# Fitting a helical minibinder to phosphoglycolate phosphatase

A surface that mixes leucines with charged side chains poses a chemical problem: a binder must cover the hydrocarbon without stripping water from charges it cannot pair. This site on bacterial phosphoglycolate phosphatase is such a surface. All structures and outcomes here are computed rather than measured, so real binding may differ.

Target sequence: MNYQGVIFDLDGTLLDTIEDITVALNTVMSQHGFRQFSIEEAKKMVGDGMRELMVRAKPELAGQMELIDALVNEFRQEYAKVWREHSRPYPGIPELLTELNKKGLKLAVLSNKAHPFTEIMVKELLPVPFQAVRGARPEVPLKPDPAAARLILKDLNLTPAEALYVGDTAVDMKTALEAGLTPVGVLWGFREARELLDSGARALLLKPADLLPLVFDEKRS

Starting binder, 67 residues: MTPEERAQLERDVAELRALARELGLTPEEEEDSIARFRIIFAVVAGDAALRRKLLQSSIRWIEDRAR

Folding the sequences together gives this model.
Amino acid sequence: MNYQGVIFDLDGTLLDTIEDITVALNTVMSQHGFRQFSIEEAKKMVGDGMRELMVRAKPELAGQMELIDALVNEFRQEYAKVWREHSRPYPGIPELLTELNKKGLKLAVLSNKAHPFTEIMVKELLPVPFQAVRGARPEVPLKPDPAAARLILKDLNLTPAEALYVGDTAVDMKTALEAGLTPVGVLWGFREARELLDSGARALLLKPADLLPLVFDEKRS
Amino acid sequence: MTPEERAQLERDVAELRALARELGLTPEEEEDSIARFRIIFAVVAGDAALRRKLLQSSIRWIEDRAR
Repeated sequence: MNYQGVIFDLDGTLLDTIEDITVALNTVMSQHGFRQFSIEEAKKMVGDGMRELMVRAKPELAGQMELIDALVNEFRQEYAKVWREHSRPYPGIPELLTELNKKGLKLAVLSNKAHPFTEIMVKELLPVPFQAVRGARPEVPLKPDPAAARLILKDLNLTPAEALYVGDTAVDMKTALEAGLTPVGVLWGFREARELLDSGARALLLKPADLLPLVFDEKRS
Repeated sequence: MTPEERAQLERDVAELRALARELGLTPEEEEDSIARFRIIFAVVAGDAALRRKLLQSSIRWIEDRAR
């Protein structure tokens, strides 16, 4: 047995959320007469929290924190209306999570998505309980700062060496490295192999089932 | 891919096969590992540093499966 737990990113890793995020983003942008974004553009903008998403969407306002905060609040309100519409687990994720849970692994979610959305989406859209679920909260720094990952390790009662960190962006790989976790990149999410390898991914997965041999191969020990 | 990149791919594949056999992976496990490597290599073929990182990642994958 190699590992006792797995920490997952949410958007672009467990859940395909990009269409609903893009709709909410474009609704806010349209209300202000700002440009619209394609799904492919939005994939490159997501992962660093709602504030950074708004800065990337309207960089002319980057130094105007009150205006950015207003856009963030509008985005939150619009996303609350639409997050159920198209967001679903990636193919193979329900089966992977069910197998990991059946085999007794400790499962957690760590996301820069606001914590209330992170909690309800995990509960509503994923088929297994998670022992820890942490979205973005004001008092804890966002990824790639390792603080939230370390809190999850404490919640799971695991050392960093006992857990994998599975994500789809450079932010995830950097978080894992800073927290001492094994960084695992996925190729079905928002970003590509070049970014994941450059940021330190130790393994790359083509499909969710590829995680199983990393966790469960004790027959050869 | 350029001819040079293709030659490097086949050298890396040969190294991974030798490792898989040394560590006792089944033929199915070996071929799965090689197929994944080939696909990802095509994505990073133009960058020698990333090719090297991919090879290191694939070595670790094989080692983990052997345990």

Each trial edits the template, the best design so far. Edits are carried forward only when they improve its predicted binding.

## Helix 3 and the loops

Trial 1 makes L54F in helix 3. The starting binder has no reliable placement on the target, so the leucine's partners are unknown. With L54F, the binder likely ranks below the template. Its placement is also uncertain, leaving the result unexplained.

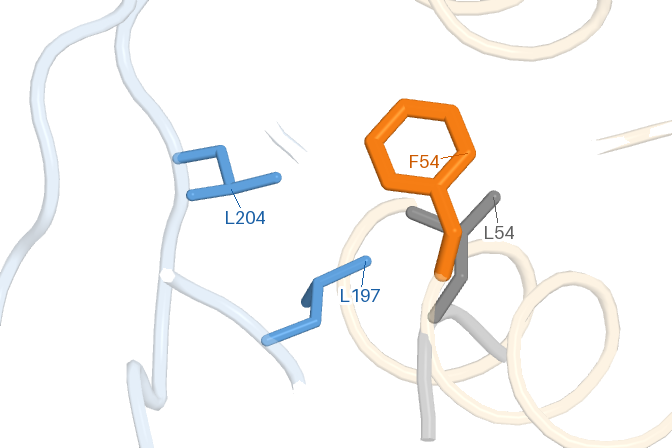
L54F near target L197 and L204, with the old side chain gray, the new one orange and target residues blue. These views use one predicted model apiece and draw its polar contacts as dashes; the text follows the consensus of the predictions, so the two can differ.

Trial 2 combines D47M, in the loop before helix 3, with L50K in that helix. Neither original residue has known partners. The variant, set against the template, is predicted to be a weaker binder. It loses an acid and gains a base, but without a dependable pose neither change can be blamed.

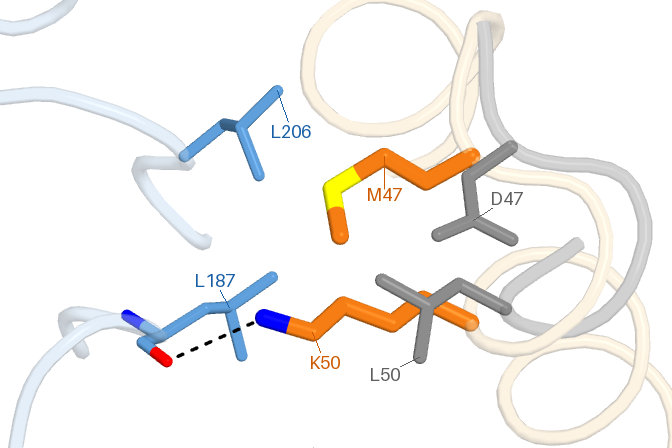
D47M and L50K with target L187 and L206, the old binder overlaid on the new pose.

Trial 3 introduces L25E and T26E in the loop before helix 2, where contacts are likewise unknown. Should the binder carry both, its affinity is expected to fall. Adjacent glutamates might disturb the loop, though the pose is too uncertain to say.

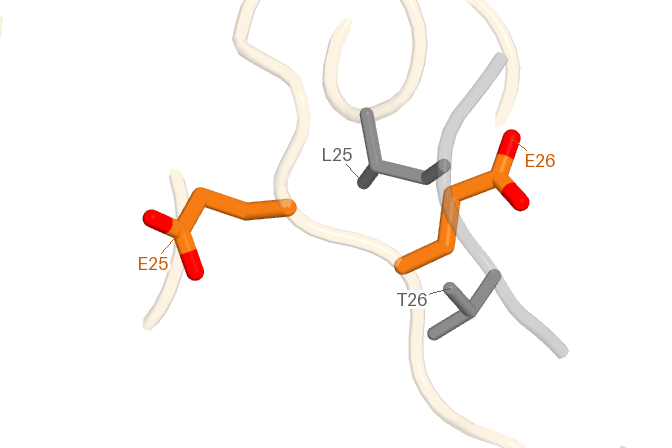
L25E and T26E, the old binder overlaid on the new pose, with no target residue near enough to draw.

Trial 4 makes R60F in helix 3, replacing an arginine with no assignable partners. What follows for predicted binding is a large enhancement. The binder now takes a defined position, with F60 against target T182, R202 and A203. The ring probably covers their nonpolar portions, whereas arginine would bring a like charge toward R202. R60F enters the template.

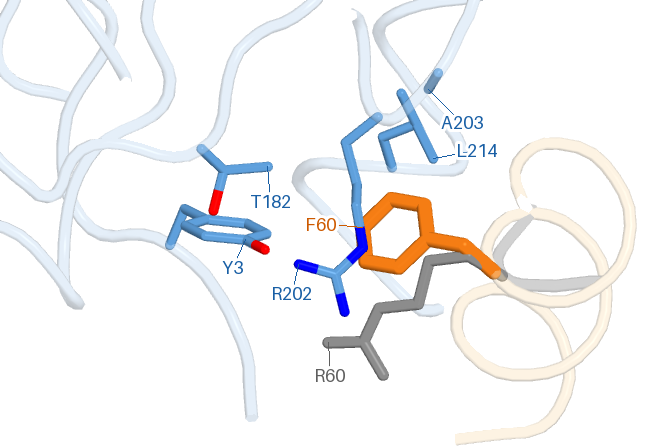
R60F among target Y3, T182, R202, A203 and L214.

## The charged contacts

Trial 5 makes R36L in helix 2. The arginine lies against target L206 and D210, forming a salt bridge with the latter. With R36L, the binder likely ranks far below the template. Leucine still meets L206, but the bridge disappears, and binder I40 loses contact with L206. The position appears to need a positive tip as well as a hydrocarbon stem.

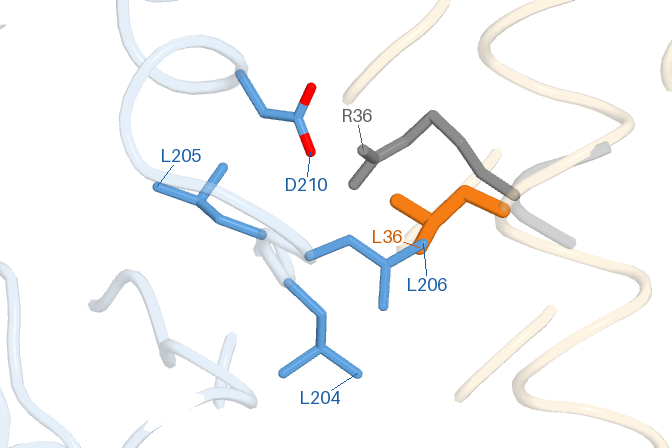
R36L beside target L204, L205, L206 and D210.

Trial 6 pairs D47T with A66G. Binder D47 forms a salt bridge with target R194, while A66, at the end of helix 3, has no lasting contact. This variant is predicted to bind much more weakly than the template. T47 finds no steady partner, G66 grazes target R220, and binder L50 parts from target D198. The lost bridge is a plausible cause, but glycine may also fray the helix.

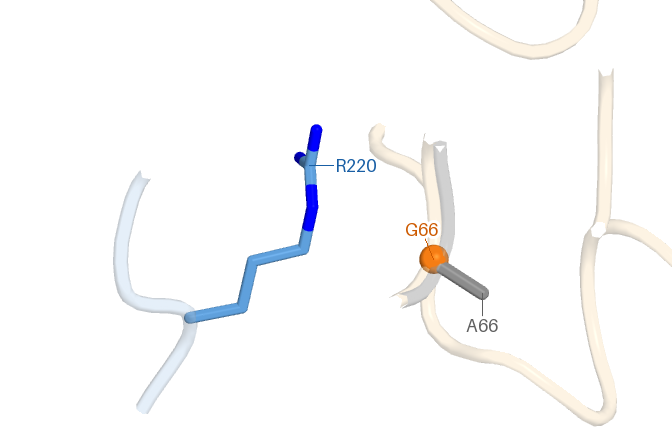
A66G near target R220.

## The faces of helices 2 and 3

Trial 7 makes S57T in helix 3, where serine hydrogen-bonds to the backbone of target R202. Should the binder carry S57T, its modelled affinity rises. Threonine rests against R202 in place of that bond, and binder W61 gains contact with target P213. Closer packing may outweigh two apparent costs: binder D32 approaches the like-charged target D210, and binder L50 leaves target D198. S57T is retained.

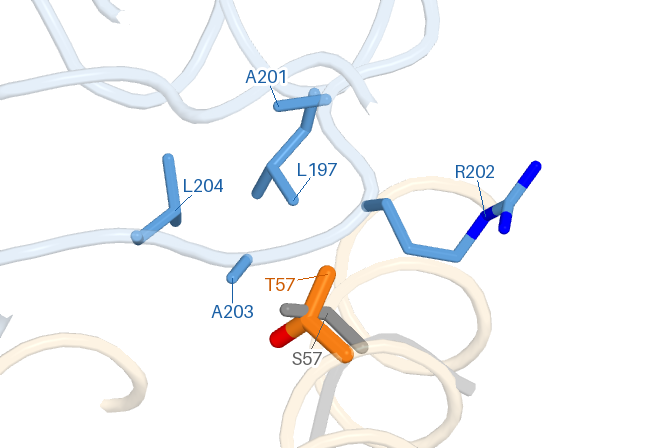
S57T with target L197, A201, R202, A203 and L204.

Trial 8 combines T26W and F60W. Binder T26 has no persistent partner, while F60 covers target T182, R202 and A203. The computed consequence is a severe impairment of binding. The binder can no longer be placed reliably. Tryptophan may be too large for the phenylalanine's site, although the loop edit could also contribute.

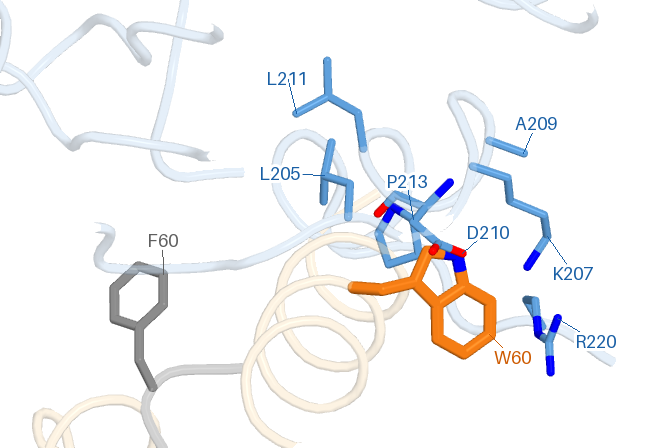
F60W, with the variant overlaid on the earlier pose and target residues including L205, K207, D210 and P213.

Trial 9 makes V43S in helix 2 and R65A in helix 3. The valine brushes target A193, and the arginine leans on target P213. With both edits, the binder likely ranks above the template. S43 lightly touches target A193 and R194, and A65 keeps the proline contact. Elsewhere, binder D32 gains a salt bridge to target K207, while binder R36 settles against target D210 and W61 hydrogen-bonds to its backbone. Smaller side chains may let the helices seat better, but neither edit is isolated. Both are kept.

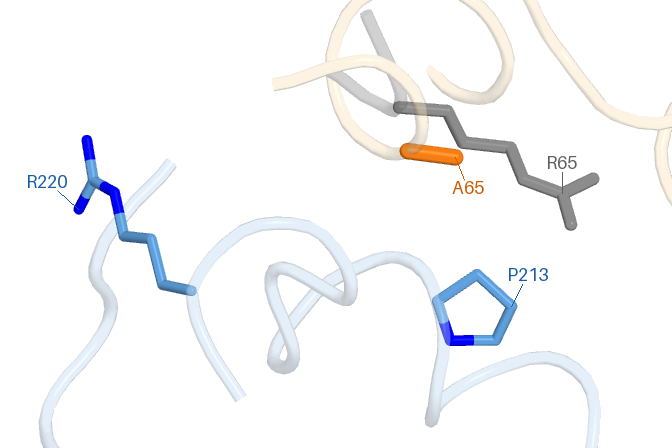
R65A beside target P213 and R220.

Trial 10 makes W61Q and D64E in helix 3. The tryptophan contacts target P213 and L214 and bonds to the D210 backbone; the aspartate also meets L214. Set against the template, the variant is a stronger predicted binder. Q61 lies against target A203 and L214 and hydrogen-bonds to the L204 backbone, while E64 keeps the L214 contact. A slender amide plausibly suits this exposed strand, though glutamate's longer reach may help too. Both edits join the template.

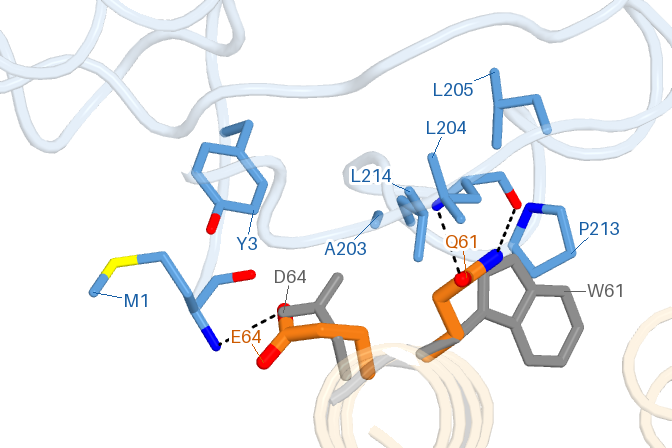
W61Q and D64E with target residues including A203, L204, P213 and L214.

## Around the target's exposed leucines

Trial 11 makes L50S, shortening a side chain that rests on R194, L197 and D198 of a target helix. Should the binder carry L50S, its affinity is expected to hold roughly steady. Serine only skims those residues, and a backbone hydrogen bond between binder S43 and R194 is lost. However, binder V44 and D47 now press against R194, and binder L54 against L197, which may compensate. The template keeps L50.

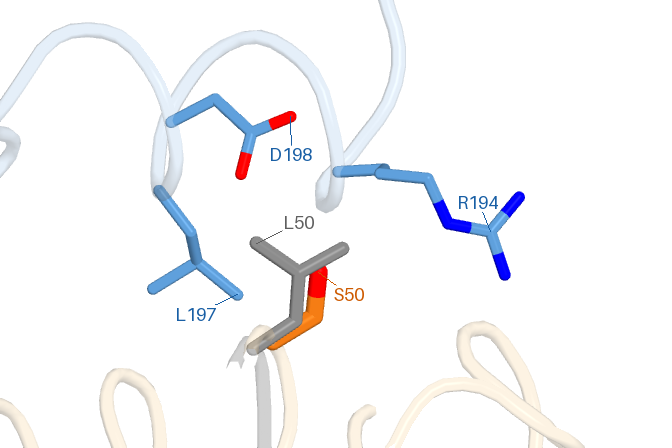
L50S facing target R194, L197 and D198.

Trial 12 makes I40R in helix 2, where isoleucine nestles among target L187, L204 and L206. What follows for modelled binding is a large impairment. No trustworthy pose remains. The likely reason is that a leucine patch offers arginine nothing to replace the water around its charge.

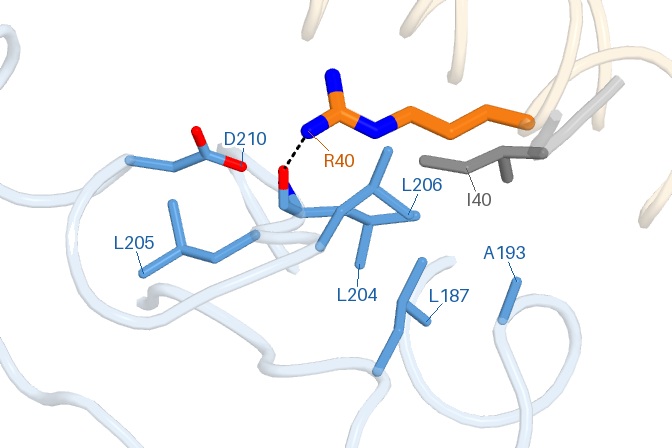
I40R with target residues including L187, L204 and L206.

## The rim and the target strand

Trial 13 combines D47K and A65G. Binder D47 pairs with target R194, and A65 makes glancing contact with target P213 and R220. With these edits, the binder likely ranks far below the template. Its placement becomes uncertain. Lysine may be repelled by R194, and glycine may loosen helix 3; as in trial 6, the two effects cannot be separated.

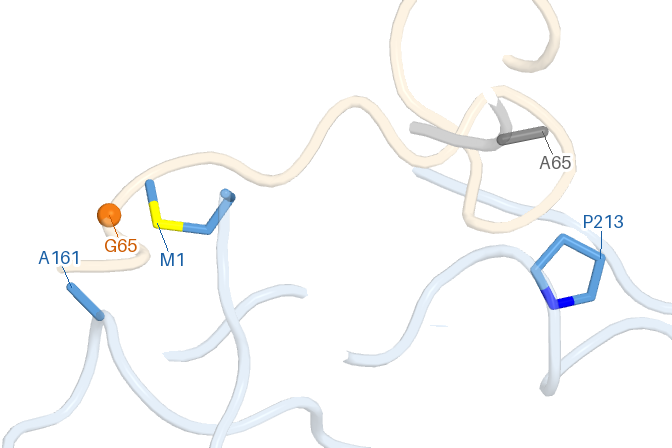
A65G with target M1, A161 and P213, the variant overlaid on the earlier pose.

Trial 14 makes E29Y in helix 2 and T57L in helix 3. The glutamate forms a salt bridge with target R220, and the threonine contacts target R202 and A203. The variant is predicted to be about equivalent to the template. Y29 meets target P213 and E218, L57 spreads across target A201 to L204, and binder G24 and T26 make backbone hydrogen bonds with target R220 and E218. These gains seem to be offset: the bridge goes, and binder I40, S43 and F60 lose interactions with target L206, R194 and A203, respectively. Neither edit is kept.

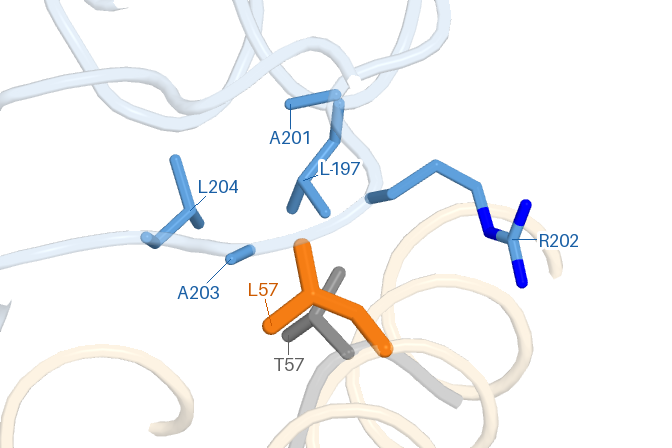
T57L alongside target L197, A201, R202, A203 and L204.

Trial 15 pairs L50A with F60L. Binder L50 lies on target R194, L197 and D198, and F60 on target T182, R202 and A203. Should the binder carry both edits, its predicted affinity falls sharply. A50 only brushes R194 and L197, and L60 retains just R202. Binder L54 and T57 gain contacts, but Q61 loses target L214 and S43 its bond to R194. Since position 50 tolerates serine, losing the ring is the likelier cause, although F60L is not tested alone.

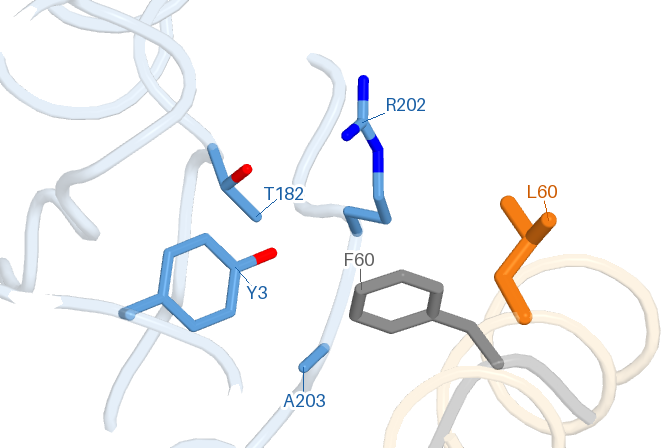
F60L among target Y3, T182, R202 and A203.

## The whole interface

The best design is the template from trial 10, carrying V43S, S57T, R60F, W61Q, D64E and R65A. It is predicted to bind far better than the start, through a confidently modelled interface.

Final sequence: MTPEERAQLERDVAELRALARELGLTPEEEEDSIARFRIIFASVAGDAALRRKLLQTSIFQIEEAAR

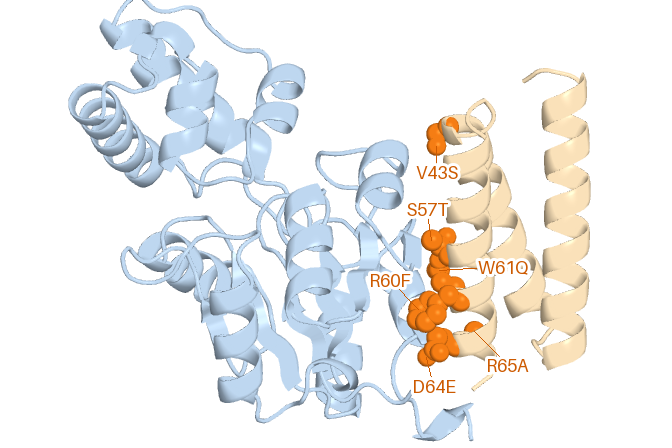
The final complex, with the target pale blue, the binder pale orange and side chains that differ from the start as orange spheres.

The predictions favor a binder with hydrophobic anchors: phenylalanine at 60 over target T182, R202 and A203, and isoleucine at 40, assisted by I39, on the leucine patch around target L206. Around these they favor complementary charges, notably binder R36 opposite target D210 and probably binder D47 opposite target R194. Binder E29, D32 and K53 add modelled bridges to target R220, K207 and D198. Threonine suits position 57, while Q61 with E64, and the small S43 with A65, are supported as pairs. Position 50 accepts either leucine or serine.

The predictions disfavor arginine at either anchor and leucine in place of R36. With less certainty, because those edits come in combinations, they also argue against tryptophan or leucine at 60, removal of the acid at 47, and glycine near the end of helix 3.